Researcher: The target is bacterial large ribosomal subunit protein bL17: MRHRKSGRKLNRTAAHRKALFNNLSIALVKYEMIQTTDAKAKELRSLADHLITLGKRDTVHSRRQAFKVLKDRDLVGKLFDDLAKRDELATRSGGYTRIVKIGQRPGDNAPLSRISWVGTTVENTAALRYPEHLLIDDEDESEEG

The starting minibinder has 73 residues: PPRPRATPAQFRRADELRRTLLRNNRDALEEKRAALRSGEVSRAEAEDFERFIERLTRQIENGWQRFLEENPQ

Co-folded model of the target and the binder:
């Protein structure tokens, strides 16, 4: 069953990625500026843009969709009532994040980037370090299970 | 400038993030377990996802331990 075998591999990979990127999205909404690998930051950018787009619509359906990612009423509230309404984001039609390369991780030299919301003034160096320790290591995401 | 220690407010925000991520991991695991019960996923898929969530959870706690070492309270 080629479709079934292929679907199982895609479903497993998709489920792992969903769990990882939900965690990254939660961190980005709460901390507004986080550090992760460059590959994860670039992929997170798309999800972050979608979250802001949802926040701009501000319907019951959009809030439910955001809740599926953020899993927290306070974070959904921050997205809809704060982030999406900021002038720097509300006036844009896309490109809601900024990614800056910040070097390489010791050991495996994975390229690191900082991702943040455009216009954020949040300075949270201790929190940035915690996300740095928490969300960078993804070597166990290989498909060999 | 030198990297300052977390203020009490920054420490609480980091702890809140940790707790939120752990709750999200627990909820994702329960969703997968429900999918197993309903037949949407196989036992092998559910067990693989559980191992992945356990790794994410371990990474969260390891990162928290490192944060505590850098920010003694």
């Amino acid at each position: 069953m080629r479709h079934r075998k292929s679907g199982r591999k895609l479903n497993r990979t998709a489920a792992h990625r969903k769990a990882l990127f939900n965690n990254l999205s939660i961190a980005l909404v709460k901390y507004e500026m986080i550090q992760t690998t460059d590959a994860k930051a670039k992929e997170l950018r798309s999800l972050a843009d979608h979250l802001i787009t949802l926040g701009k619509r501000d319907t019951v359906h959009s809030r439910r969709q955001a809740f599926k990612v953020l899993k927290d009423r306070d974070l959904v509230g921050k997205l809809f009532d704060d982030l999406a309404k900021r002038d720097e984001l509300a006036t844009r039609s896309g490109g809601y994040t900024r990614i800056v390369k910040i070097g390489q991780r010791p050991g495996d030299n994975a390229p690191l980037s900082r991702i943040s919301w455009v216009g954020t003034t949040v300075e949270n160096t201790a929190a940035l370090r915690y996300p740095e320790h928490l969300l960078i290591d993804d070597e166990d995401e290989s498909e060999e299970g | 400038p030198p990297r300052p220690r977390a203020t009490p407010a920054q420490f609480r925000r980091a702890d809140e993030l940790r707790r939120t991520l752990l709750r999200n991991n627990r909820d994702a695991l329960e969703e997968k377990r429900a999918a197993l019960r309903s037949g949407e996923v196989s036992r092998a898929e559910a067990e693989d996802f559980e191992r992945f969530i356990e790794r994410l959870t371990r990474q969260i706690e390891n990162g928290w331990q490192r944060f505590l070492e850098e920010n003694p309270q």

Where do they meet?

Modeller: Two binder helices and an N-terminal loop cover the target's helical stretch from Ala15 to Tyr31, the Lys71 region and a long loop from Arg129 to Asp140. Every structure and outcome here is computed, not measured. Substituted residues are always the binder's, and the partners they touch are the target's.

Researcher: Take phenylalanine in place of Ile60, which touches Tyr130 and Leu134, and serine in place of Phe67, which rests on Tyr130.

Modeller: The calculation strongly disfavors this mutant and finds no reliable pose. Crowding at 60 or lost aromatic packing at 67 could be responsible.

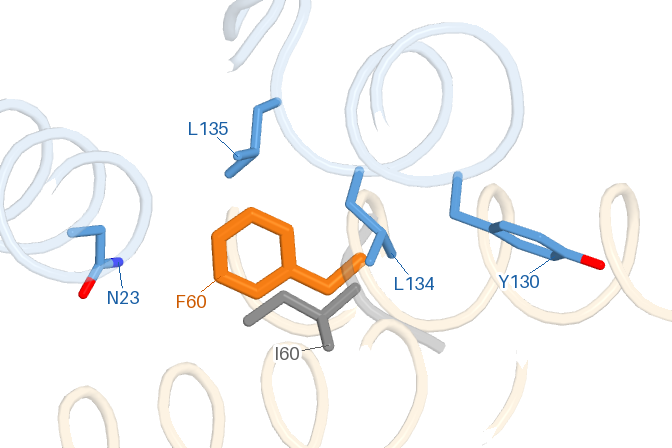
Phenylalanine in place of Ile60 near Tyr130 and Leu134, with the old side chain gray, the new orange and target residues blue. These views use one predicted model apiece and draw its polar contacts as dashes; the text goes by what most predictions agree on, which may be fewer bonds.

Researcher: What about tyrosine in place of Arg3, isoleucine in place of Leu17 and arginine in place of Glu70? Arg3 and Glu70 contact Arg129; Leu17 nestles among Ala27, Lys30, Tyr31 and Tyr130.

Modeller: Binding becomes far less likely, by the model. No pose is dependable; perhaps isoleucine's branching fits poorly, or the new arginine repels Arg129.

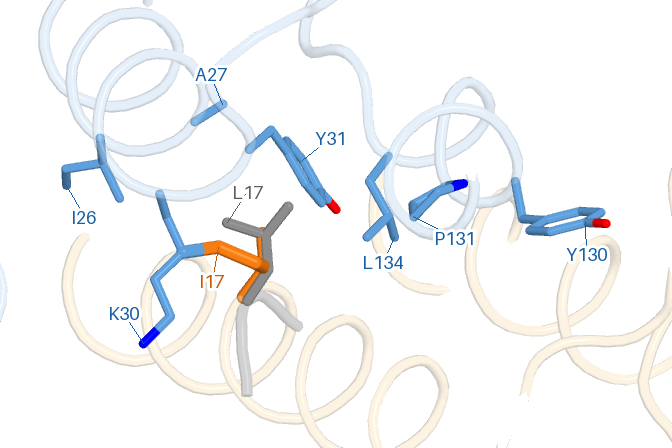
Isoleucine in place of Leu17, near Ala27, Tyr31 and Tyr130.

Researcher: And glutamate in place of Gln10, which grazes Tyr31, with tyrosine in place of Arg13, whose backbone hydrogen-bonds to Tyr31?

Modeller: The modelled interface improves greatly, making this the incumbent, the best design so far. Glu10 meets Ala127. Tyr13 lies against Lys30 and Tyr31, hydrogen-bonding to Lys78 and the Lys30 backbone. Its ring and hydroxyl plausibly suit this partly greasy, partly polar patch, though neither substitution is isolated.

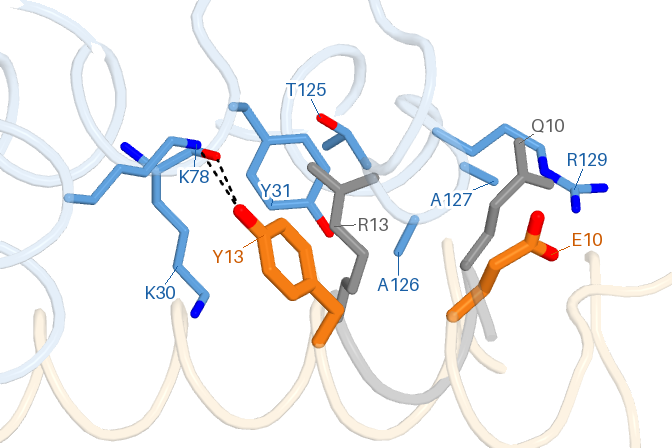
Tyrosine in place of Arg13 and glutamate in place of Gln10, near Lys30, Tyr31 and Ala127.

Researcher: Next, tyrosine in place of Ala14, serine in place of Phe52 and histidine in place of Arg66? The originals touch Tyr130, His16 and His133, respectively.

Modeller: This is a much poorer predicted binder, without a trustworthy pose. Tyrosine may overfill position 14, while serine cannot cover His16 as a ring does.

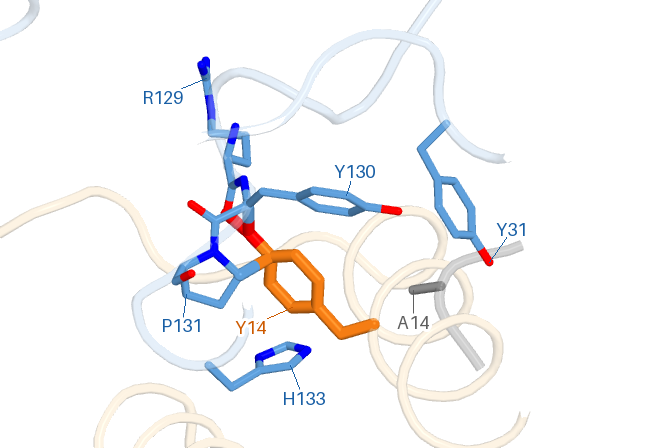
Tyrosine in place of Ala14, near Tyr31 and Tyr130.

Researcher: Consider phenylalanine in place of Glu10, lysine in place of Glu31 and asparagine in place of Gly63. Glu10 contacts Ala127; the others only brush the target.

Modeller: The modelled interface deteriorates. Phe10 meets Ala126 and Asn63 hydrogen-bonds to the His133 backbone, but binder Lys31 approaches Lys71, suggesting repulsion.

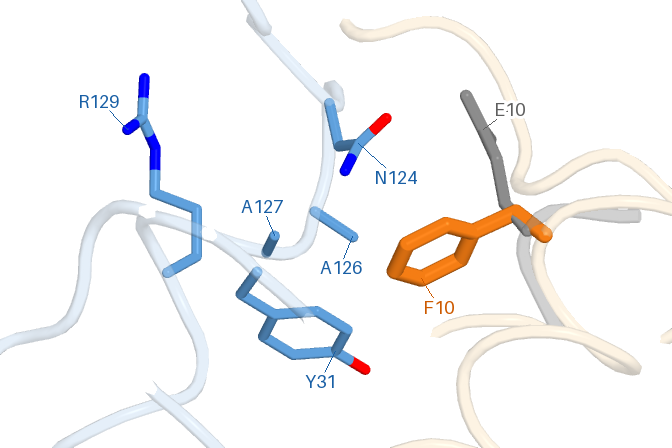
Phenylalanine in place of Glu10, near Ala126 and Ala127.

Researcher: How about lysine in place of Arg5, which grazes Arg129, and tyrosine in place of Phe49, which covers Ala15 and His16?

Modeller: The pair is expected to hurt. Tyr49 keeps both contacts and the Lys5 backbone bonds to Arg129, while binder Asn24 loses its hydrogen bond to Ala19. The contacts leave the cause unclear.

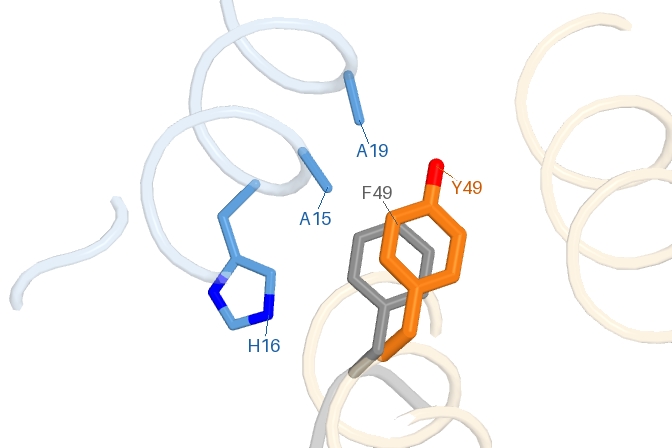
Tyrosine in place of Phe49, near Ala15 and His16.

Researcher: Now tryptophan in place of Glu10, isoleucine in place of Ala14 and lysine in place of Glu45? The originals meet Ala127, Tyr130 and, faintly, Arg8.

Modeller: The calculation heavily disfavors them. Trp10 reaches Ala126, Lys45 has no lasting partner, and Ile14 keeps Tyr130 but lacks alanine's backbone bond to Tyr31. Added bulk may shift the binder's first helix.

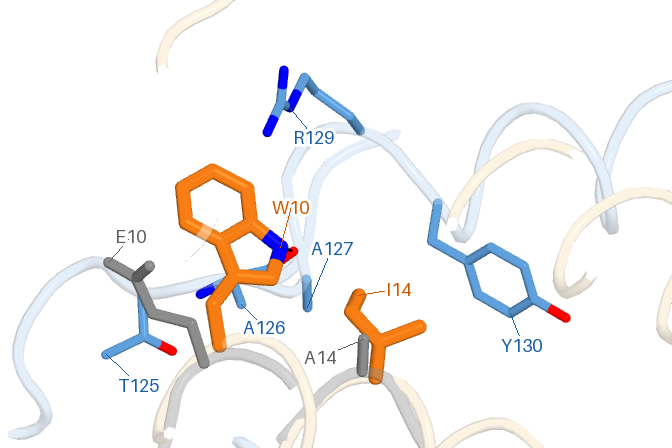
Tryptophan in place of Glu10 and isoleucine in place of Ala14, near Ala126 and Tyr130, with the old binder overlaid on the new pose.

Researcher: Suppose tryptophan in place of Arg3, threonine in place of Glu10 and tyrosine in place of Gln59. Arg3 salt-bridges Glu132, Glu10 touches Ala127, and Gln59 touches Ile136.

Modeller: The modelled interface deteriorates sharply. Trp3 rests on Arg129, Thr10 skims Leu128 and Tyr59 meets Leu135. Losing the salt bridge and binder Ile60's packing against Leu134 may contribute.

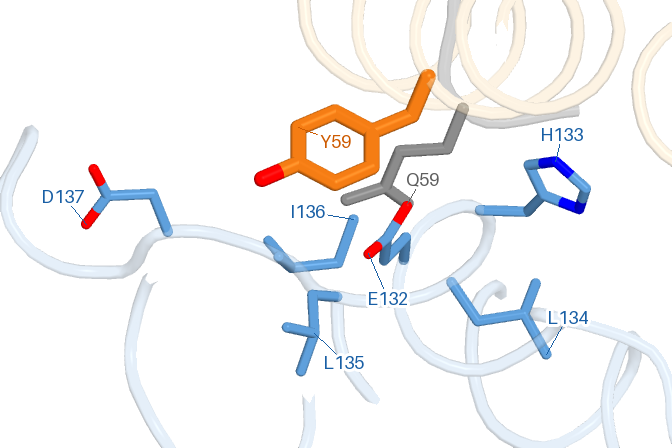
Tyrosine in place of Gln59, near Leu135 and Ile136.

Researcher: And leucine in place of Ala14, beside Tyr130, with glutamate in place of Arg55, which pairs with Asp140?

Modeller: That is expected to hurt badly. Leu14 adds contact with Leu134, but the Asp140 salt bridge disappears, as does binder Tyr13's bond to Lys30. Both charge reversal and crowding are plausible causes.

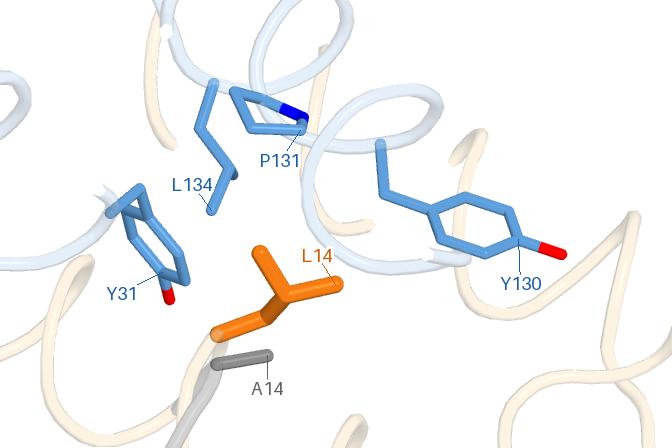
Leucine in place of Ala14, near Tyr130 and Leu134.

Researcher: What of tryptophan in place of Ile53, which scarcely reaches Ala19, and glutamine in place of Phe67, which lies against Arg129 and Tyr130?

Modeller: The mutant is far less likely to bind, by the model, and its placement is uncertain. Tryptophan may be too large, and glutamine too polar.

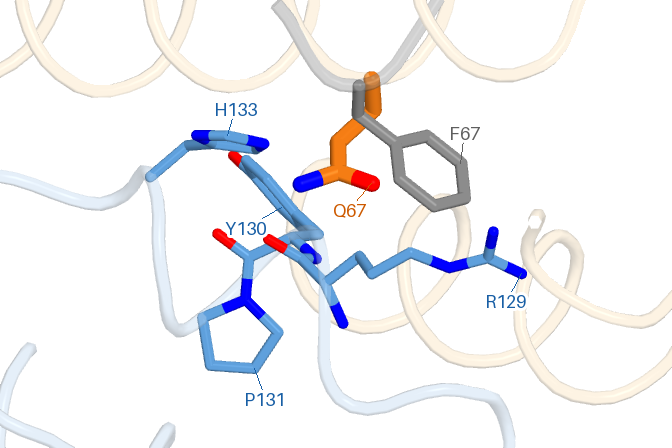
Glutamine in place of Phe67, near Arg129 and Tyr130, with the mutant overlaid on the earlier pose.

Researcher: Then lysine in place of Leu17, enclosed by residues including Ile26, Ala27 and Tyr31, and glutamate in place of Asn71, which brushes Arg129?

Modeller: A far poorer predicted binder results, with no convincing pose. Burying a charge in that hydrophobic pocket is probably costly.

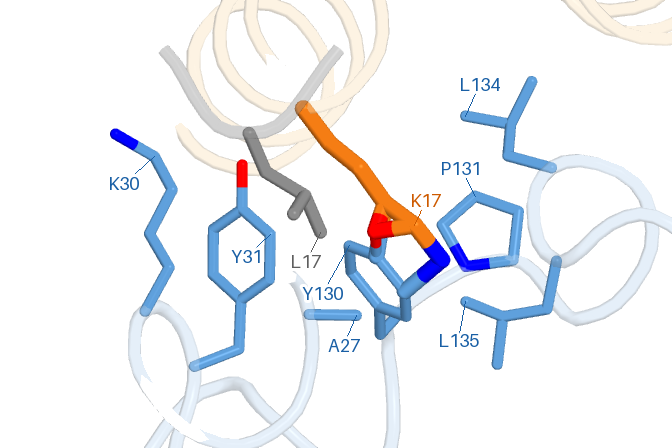
Lysine in place of Leu17, near Ala27, Tyr31 and Tyr130.

Researcher: Take serine in place of Arg3 and phenylalanine in place of Glu16. The originals salt-bridge Glu132 and Lys30, respectively.

Modeller: These are strongly disfavored by the calculation. No reliable arrangement emerges, possibly because both charge pairs are removed.

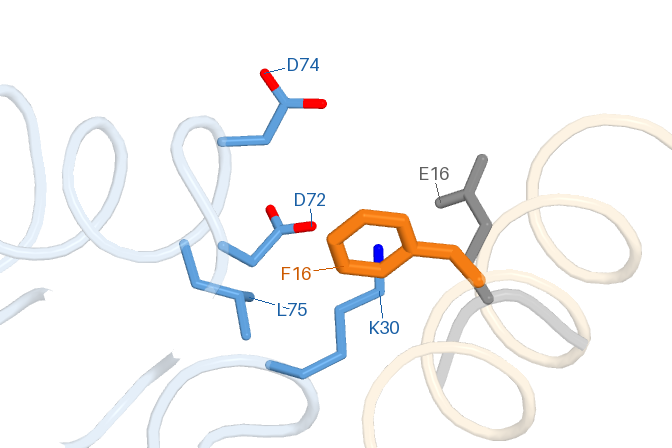
Phenylalanine in place of Glu16, near Lys30.

Researcher: How about valine in place of Ile53, alanine in place of Gln59 and asparagine in place of Phe67? Ile53 grazes Ala19, Gln59 meets Ile136, and Phe67 covers Arg129 and Tyr130.

Modeller: The modelled interface deteriorates greatly. Val53 and Ala59 make little contact, and Asn67 retains only Tyr130. Smaller side chains probably leave the target's loop poorly supported.

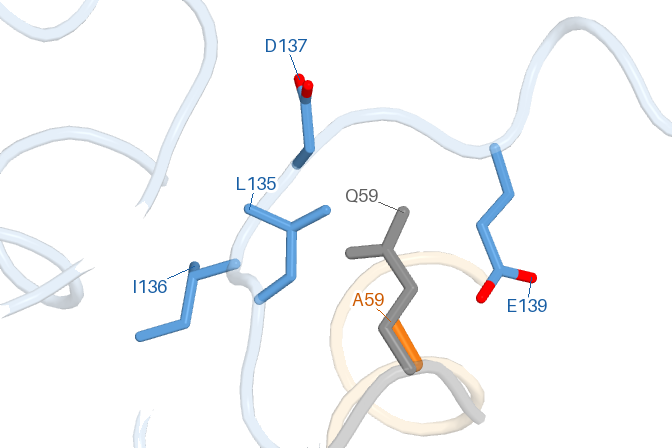
Alanine in place of Gln59, near Ile136 and Asp137.

Researcher: Consider lysine in place of Arg23, leucine in place of Asn25 and leucine in place of Gln59. Arg23 salt-bridges Asp72, Asn25 hydrogen-bonds to target Asn23, and Gln59 meets Ile136.

Modeller: This mutant is favored by the calculation and becomes the incumbent. Lys23 and Leu25 hardly touch the target, Leu59 rests on Asp137, and binder Asn24 gains packing against Asn23. With two polar interactions gone, the contacts do not readily explain the gain.

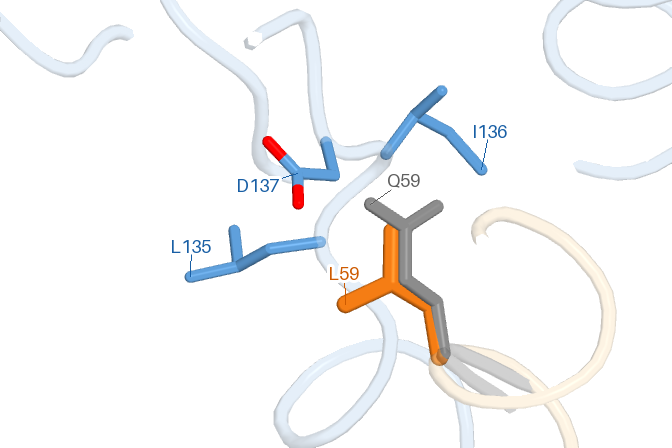
Leucine in place of Gln59, near Ile136 and Asp137.

Researcher: Next, isoleucine in place of Arg3, asparagine in place of Leu59 and valine in place of Arg66? The originals sit by Arg129, Asp137 and His133, respectively.

Modeller: By the model, binding is much less likely. Ile3 and Val66 contact those same neighbors, but Asn59 only skims the loop. Binder Asn24 loses hydrogen bonds to Ala19 and Asn22, which may matter.

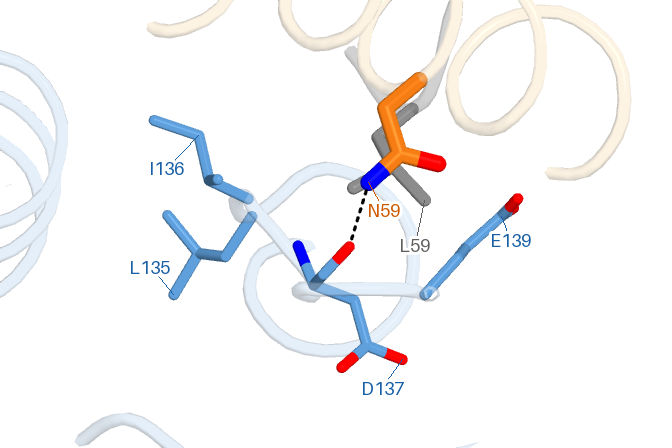
Asparagine in place of Leu59, near Ile136 and Asp137.

Researcher: And arginine in place of Lys23, tyrosine in place of Phe52 and glutamine in place of Leu59? Lys23 grazes Lys71, Phe52 covers His16, and Leu59 meets Asp137.

Modeller: This is a better predicted binder and the new incumbent. Tyr52 hydrogen-bonds to Asp138 and the His16 backbone, while the restored Arg23 and Gln59 bond to the backbones of Lys71 and Asp137. Adding hydrogen bonds while keeping the ring probably suits this polar surface, though the credit cannot be divided.

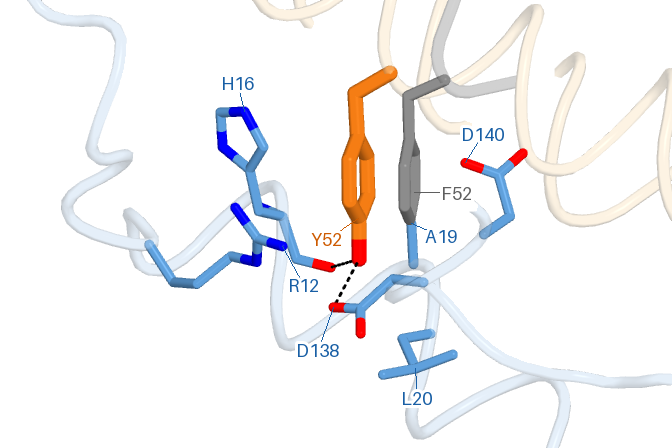
Tyrosine in place of Phe52, near His16 and Asp138.

Researcher: What about arginine in place of Tyr13, glutamine in place of Arg18 and glutamate in place of Ile60? Tyr13 contacts Lys30, Tyr31 and Leu128; Arg18 brushes Leu134, and Ile60 presses against it.

Modeller: They are expected to hurt severely, and no credible pose remains. Likely causes are the missing ring and a charge beside hydrophobic Leu134.

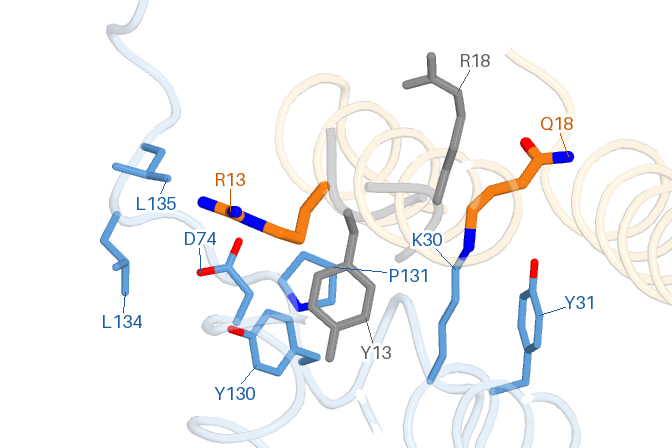
Arginine in place of Tyr13 and glutamine in place of Arg18, near Lys30, Tyr31 and Leu134.

Researcher: Which design is best overall?

Modeller: The incumbent, a far better predicted binder than the start, carries the new residues Glu10, Tyr13, Leu25 and Tyr52: PPRPRATPAEFRYADELRRTLLRNLRDALEEKRAALRSGEVSRAEAEDFERYIERLTRQIENGWQRFLEENPQ

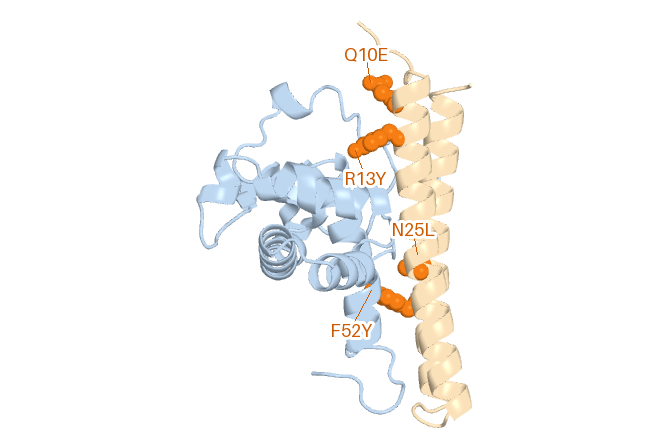
The final complex, with the target pale blue, the binder pale orange and side chains differing from the start as orange spheres.

Researcher: What does this target want from a binder?

Modeller: On the first helix, the predictions favor tyrosine at 13 and leucine at 17 against Lys30 and Tyr31, a small residue at 14, and asparagine at 24 for hydrogen bonds. On the second, they favor aromatic rings at 49 and 52 over His16, with a hydroxyl at 52 reaching Asp138. Hydrophobic Ile60 and Phe67 hold the target's long loop, alongside glutamine or leucine at 59. Around these, binder Arg3, Glu16 and Arg55 complement target Glu132, Lys30 and Asp140.

The predictions disfavor mutants that enlarge position 14, put charges at 17 or 60, make 67 polar, or remove those three salt bridges. Because the substitutions come in groups, each preference remains an inference.